# Designing an antibody against a Rothia helix-turn-helix transcriptional regulator

Target sequence: MPRKGTGKANRFSELLNEEIKVLMTRQSQTLVSMEEQTGISRNRLSKSVYNSESPLNTNELDQLCKALGAKPSEVVRRAERALQYESFALAAYRSDEPKGADEIFE

Starting Fv, numbered sequentially along each chain: VH: QVQLVQSGAEVRKPGASVKVSCKASGDTLLYFTVSWVRQAPGQGLEWMGSIRPAFGDTAYAQKFQGRVTITADESTSTAYMELSSLRSEDTAIYYCARSLSPYTALFSWGKGTLVTVSS VL: DIQMTQSPSTLSASIGDRVTITCRASEGIYESLAWYQQKPGKAPKLLIYKASNLASGAPSRFSGSGSGTDFTLTISSLQPDDFATYYCQQSYNILRTFGGGTKLEIK

All structures and binding effects here are computed, not measured.

## Design 1

Problem: Estimate whether VH R52N and D57M with VL Y30D improve, impair or maintain binding.

Solution: They likely impair it greatly. In the incumbent, the best design so far, CDR-H2 residues VH Arg52 and Asp57 form salt bridges with target Glu19 and Arg78, respectively. VL Tyr30, in CDR-L1, hydrogen-bonds to target Ser46, Asn51 and Glu53. The variant cannot be placed reliably, perhaps because neutral replacements cannot form those bridges.

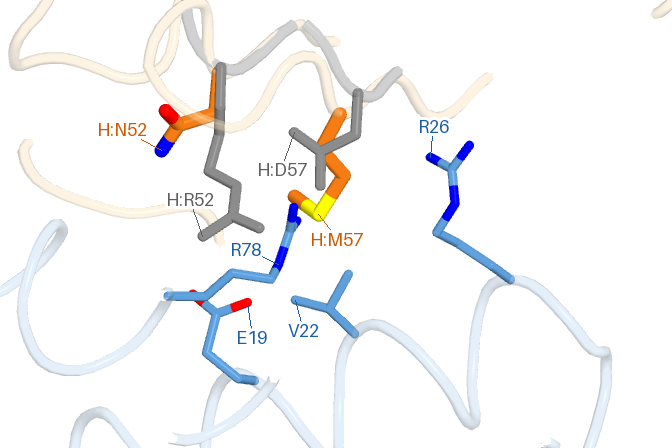
VH R52N and D57M overlaid on the incumbent's pose near target Glu19 and Arg78, with old side chains gray, new ones orange and target residues blue. These views use one predicted model apiece and draw its polar contacts as dashes; the description keeps to bonds found in a majority of the models.

## Design 2

Problem: With VH D57K and VL Y49I and K50R, does the binder attach better?

Solution: No, it is predicted to attach far less well. The incumbent's VL Tyr49 (framework) and Lys50 (CDR-L2) rest against target Glu103 and Glu106. The new pose is uncertain, but VH Lys57 could repel target Arg78, which aspartate attracts.

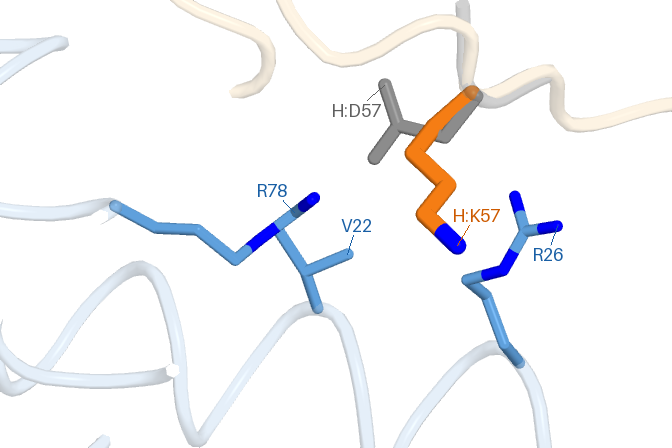
VH D57K overlaid on the incumbent's pose near target Arg26 and Arg78.

## Design 3

Problem: Is the VH R52Y, A54G, T58N variant an improvement or a regression?

Solution: A predicted regression. These CDR-H2 positions originally supply the bridge to target Glu19, packing against target Tyr85 and a backbone hydrogen bond to target Arg26. No dependable pose emerges, so the lost charge is only a suspect.

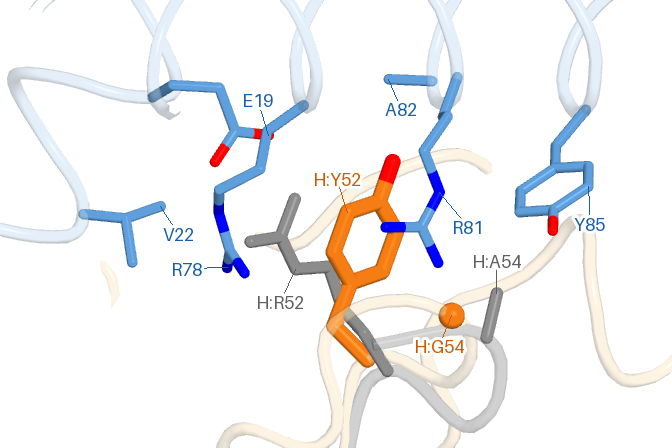
VH R52Y and A54G overlaid on the incumbent's pose near target Glu19 and Tyr85.

## Design 4

Problem: Indicate whether VH Y31V and L100Y with VL Y49K raise, lower or preserve binding.

Solution: They lower predicted binding sharply. VH Tyr31, in CDR-H1, covers target Tyr85, Phe88 and Ala89, a patch valine may be too small to span. VH Leu100, in CDR-H3, only grazes the target. With the new pose unresolved, no single substitution takes the blame.

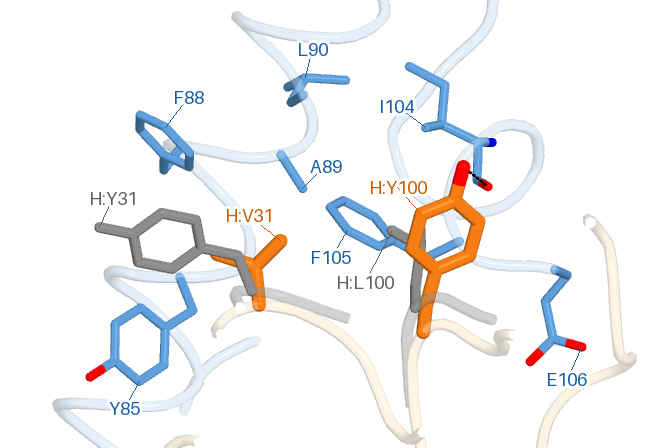
VH L100Y and Y31V near target Tyr85, Phe88 and Ala89.

## Design 5

Problem: Estimate how VL Y49M affects binding.

Solution: It likely maintains it. Tyrosine lies against target Glu103, whereas methionine finds no lasting partner, suggesting that this framework contact is dispensable. The incumbent stays.

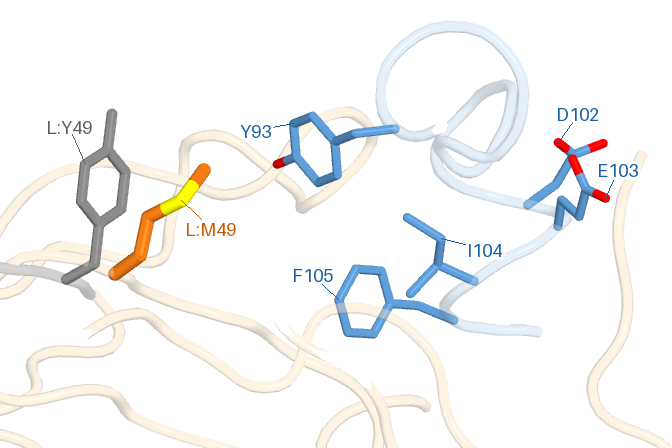
VL Y49M near target Glu103.

## Design 6

Problem: After VH F32Y, does the binder attach better?

Solution: No, it is expected to attach less well. This CDR-H1 phenylalanine sits against target Ala89. Tyrosine's added hydroxyl may suit that nonpolar contact poorly, though the variant's placement is too uncertain to tell.

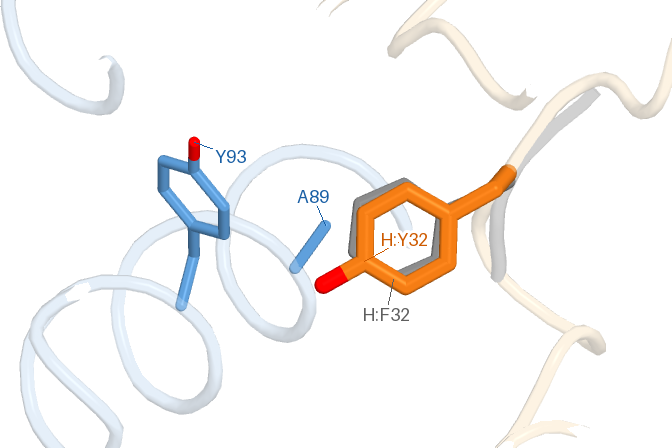
VH F32Y near target Ala89 and Tyr93.

## Design 7

Problem: Is the VH Y31G, F32L, A54D variant a step forward or back?

Solution: A large step back in predicted binding. Both CDR-H1 rings facing the target's Tyr85–Ala89 patch disappear, and a charge replaces the methyl group beside target Tyr85. Poorer nonpolar packing is plausible, but no trustworthy pose confirms it.

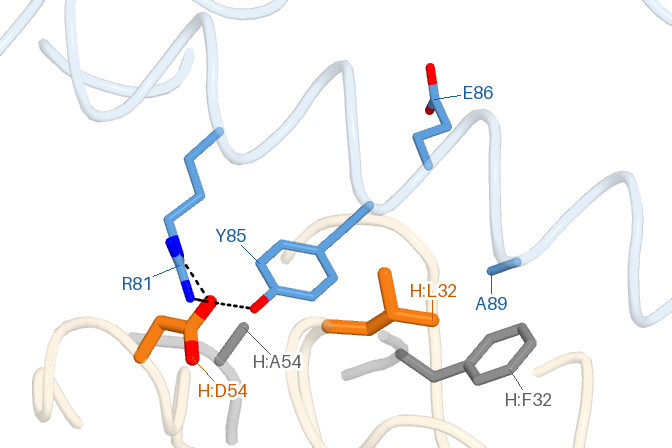
VH A54D and F32L near target Tyr85 and Ala89.

## Design 8

Problem: Indicate what VH F32W and F55Y with VL Y30A do to binding.

Solution: They lower it greatly in the prediction. VH Phe55, in CDR-H2, lies across target Arg78, Arg81 and Ala82. Enlarging both VH rings may crowd the interface, while VL Ala30 lacks tyrosine's hydrogen-bonding group. An unsettled pose leaves these explanations open.

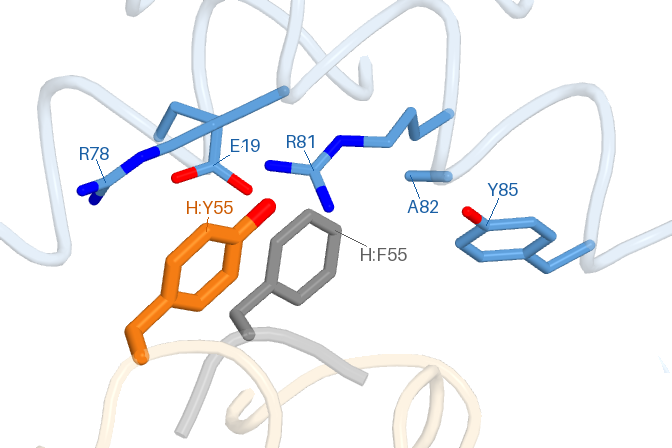
VH F55Y near target Arg78, Arg81 and Ala82.

## Design 9

Problem: Estimate whether VL S56K improves, impairs or maintains binding.

Solution: It likely maintains it. This CDR-L2 serine merely brushes target Glu97, Lys99, Gly100 and Glu103. Lysine makes no persistent contact despite the nearby acids, and the incumbent stays.

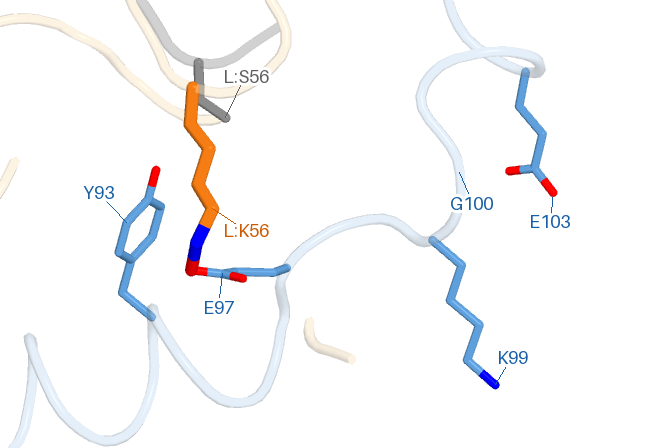
VL S56K near target Glu97 and Glu103.

## Design 10

Problem: Do VH Y31S and T104Y with VL A55D make the binder attach better?

Solution: No, modelled binding weakens. VH Ser31 lacks the ring that covers target Tyr85 and Phe88. VH Thr104 (CDR-H3) originally meets target Glu106, and VL Ala55 (CDR-L2) skims target Glu103, which aspartate might repel. The new contacts cannot be established.

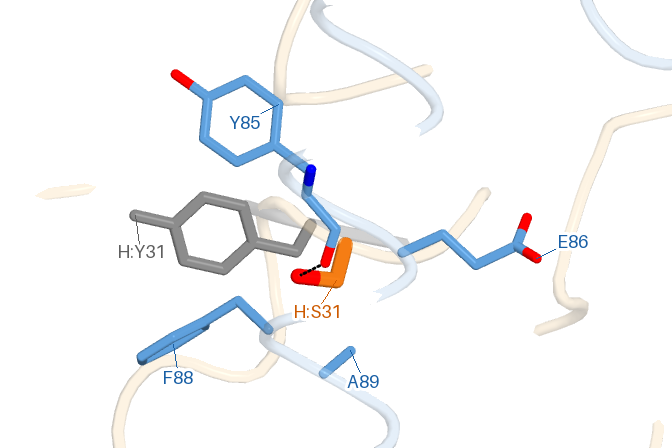
VH Y31S near target Tyr85, Phe88 and Ala89.

## Design 11

Problem: Are VH R52S and D57G with VL Y30I an improvement or a regression?

Solution: A large predicted regression. Both CDR-H2 charges go, along with the VL ring beside target Asn51. The pose is unreliable, but the result again suggests that the salt bridges matter.

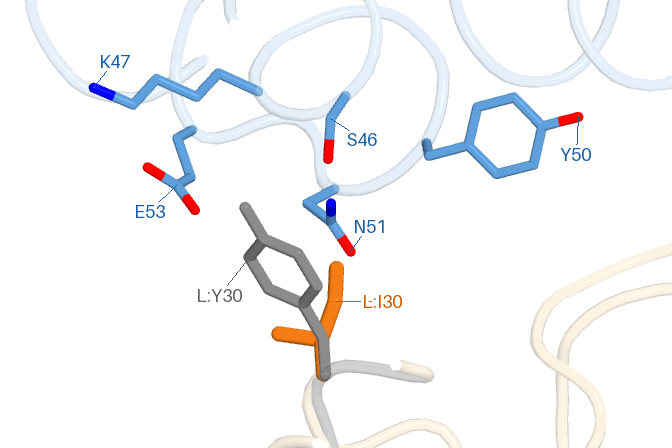
VL Y30I overlaid on the incumbent's pose near target Ser46, Asn51 and Glu53.

## Design 12

Problem: Indicate whether VH Y31I with VL Y30Q and Y49F raises, lowers or preserves binding.

Solution: The combination lowers computed binding and yields no clear pose. Isoleucine is hydrophobic but may cover target Tyr85 and Phe88 less well than a flat ring. The VL changes, beside target Asn51 and Glu103, could also contribute.

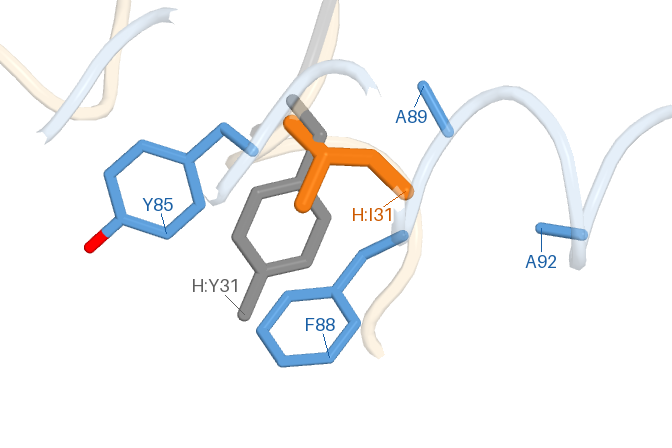
VH Y31I near target Tyr85 and Phe88.

## Design 13

Problem: Estimate how VH Y103F affects binding.

Solution: It likely improves it greatly, and this design becomes the incumbent. The CDR-H3 tyrosine packs against target Glu18, Lys21 and Val22 and hydrogen-bonds to the backbone of Glu18 and Val22. Phenylalanine keeps the packing without those bonds. Contacts alone do not explain the gain; perhaps burying the hydroxyl costs more than its bonds repay.

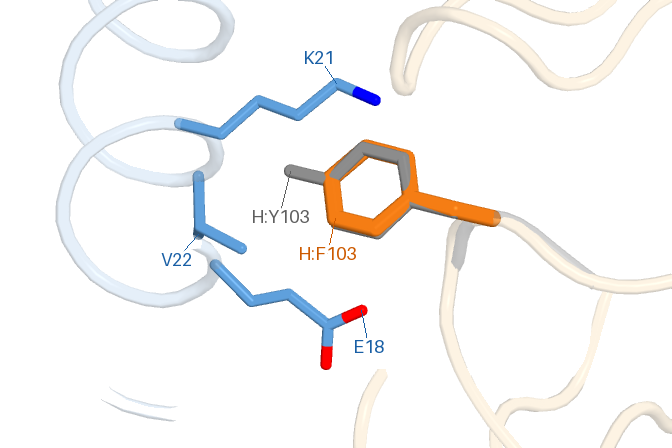
VH Y103F near target Glu18, Lys21 and Val22.

## Design 14

Problem: After VH A54G and S101T with VL Y30F, does the binder attach better?

Solution: Yes, it is predicted to, and all three carry forward. VH Gly54 trades packing for a backbone hydrogen bond to target Tyr85. In CDR-H3, VH Thr101 packs against and hydrogen-bonds to target Glu18, which serine only grazes. VL Phe30 meets target Ser46 and Asn51, where the incumbent's tyrosine now engages only Asn51.

Elsewhere, VH Leu100 reaches target Glu86, and VL Ser56 gains a backbone hydrogen bond with target Glu103. The credit cannot be divided, and A54G also appears in the weaker design 3.

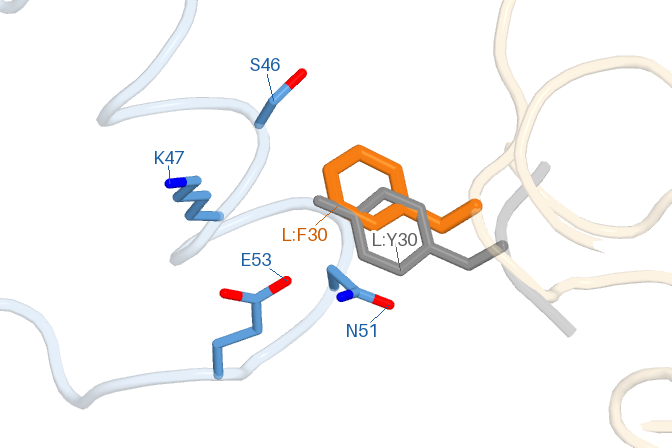
VL Y30F near target Ser46 and Asn51.

## Design 15

Problem: Are VH F107W with VL Y92V and N93S an improvement or a regression?

Solution: Neither; predicted binding is on par, so the incumbent stays. VH Trp107, in CDR-H3, keeps target Tyr93 and exchanges Ile104 for Phe105. In CDR-L3, VL Val92 retains the backbone hydrogen bond to target Lys21 but loses Ser46 and Tyr50, while VL Ser93 stays peripheral. VL Phe30 picks up target Tyr50, so gains and losses may cancel.

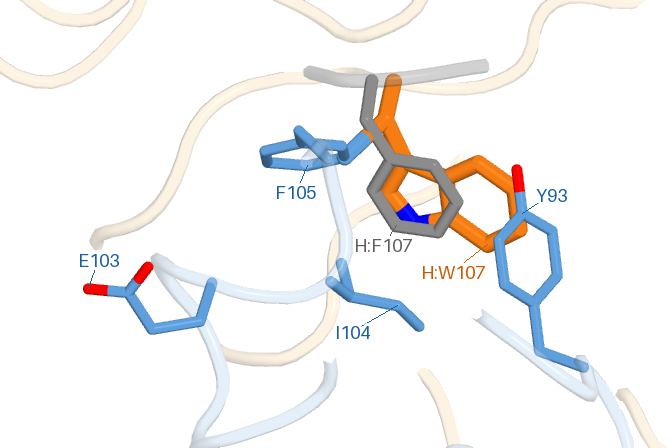
VH F107W near target Tyr93, Ile104 and Phe105.

## Design 16

Problem: Indicate what VH F55H and F103Y with VL F30Q do to binding.

Solution: They lower predicted binding. VH His55 gains a hydrogen bond to the backbone of target Arg78 but loses Tyr85. VH Tyr103 gives up target Val22, and VL Gln30 gives up target Ser46. All three are more polar and pack less widely, which may explain the decline, although only position 103 has been tested alone.

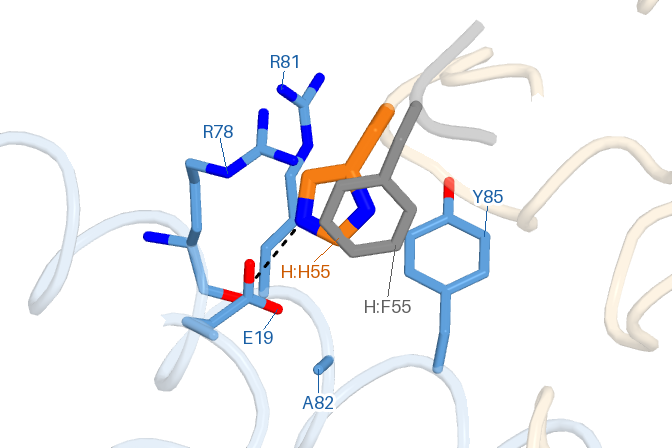
VH F55H near target Arg78, Arg81 and Tyr85.

## Design 17

Problem: Estimate whether VL S32K, Y92L and N93I improve, impair or maintain binding.

Solution: They likely improve it, and all three are kept. VL Leu92 loses the hydrogen bond to target Ser46 but holds Lys21 and Tyr50. VL Ile93 packs against target Tyr50, which asparagine only skims. In CDR-L1, VL Lys32 just reaches target Tyr50 and Asn51, where serine has no stable contact. Fuller nonpolar coverage of that ring may help, but no substitution is isolated.

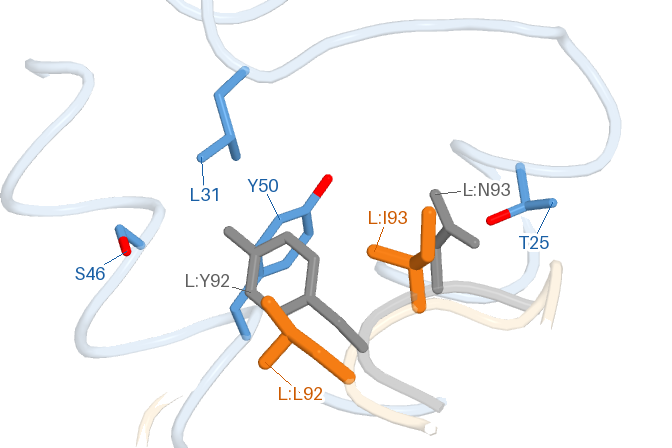
VL Y92L and N93I near target Ser46 and Tyr50.

## What this target wants from a binder

Design 17 is the best overall, predicted to bind far better than the start. It carries VH A54G, S101T and Y103F with VL Y30F, S32K, Y92L and N93I.

Final sequence: VH: QVQLVQSGAEVRKPGASVKVSCKASGDTLLYFTVSWVRQAPGQGLEWMGSIRPGFGDTAYAQKFQGRVTITADESTSTAYMELSSLRSEDTAIYYCARSLTPFTALFSWGKGTLVTVSS VL: DIQMTQSPSTLSASIGDRVTITCRASEGIFEKLAWYQQKPGKAPKLLIYKASNLASGAPSRFSGSGSGTDFTLTISSLQPDDFATYYCQQSLIILRTFGGGTKLEIK

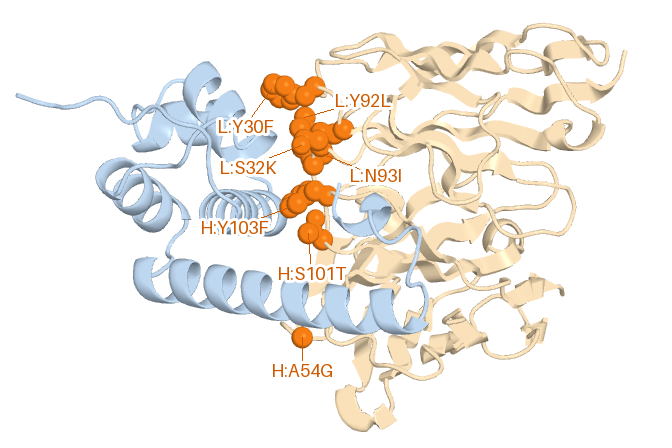
The final complex, with the target pale blue, the binder pale orange and side chains that differ from the start as orange spheres.

The predictions most clearly favor phenylalanine over tyrosine at VH 103, against target Glu18, Lys21 and Val22, and at VH 32, against target Ala89. Evidence from combined substitutions supports keeping VH Tyr31 and Phe55 along the target's Arg78–Ala89 helix, with VH Arg52 and Asp57 pairing with target Glu19 and Arg78.

With the same caveat, they favor nonpolar side chains at VL 30, 92 and 93 around target Tyr50 and Asn51. VH Gly54 and Thr101 are less certain, since their hydrogen bonds do not persist in the final model. VL 49 and 56 each tolerate the one substitution tested alone.

The predictions argue against removing the CDR-H2 charges, shrinking the CDR-H1 rings, or adding polar groups to well-packed rings merely to gain a hydrogen bond.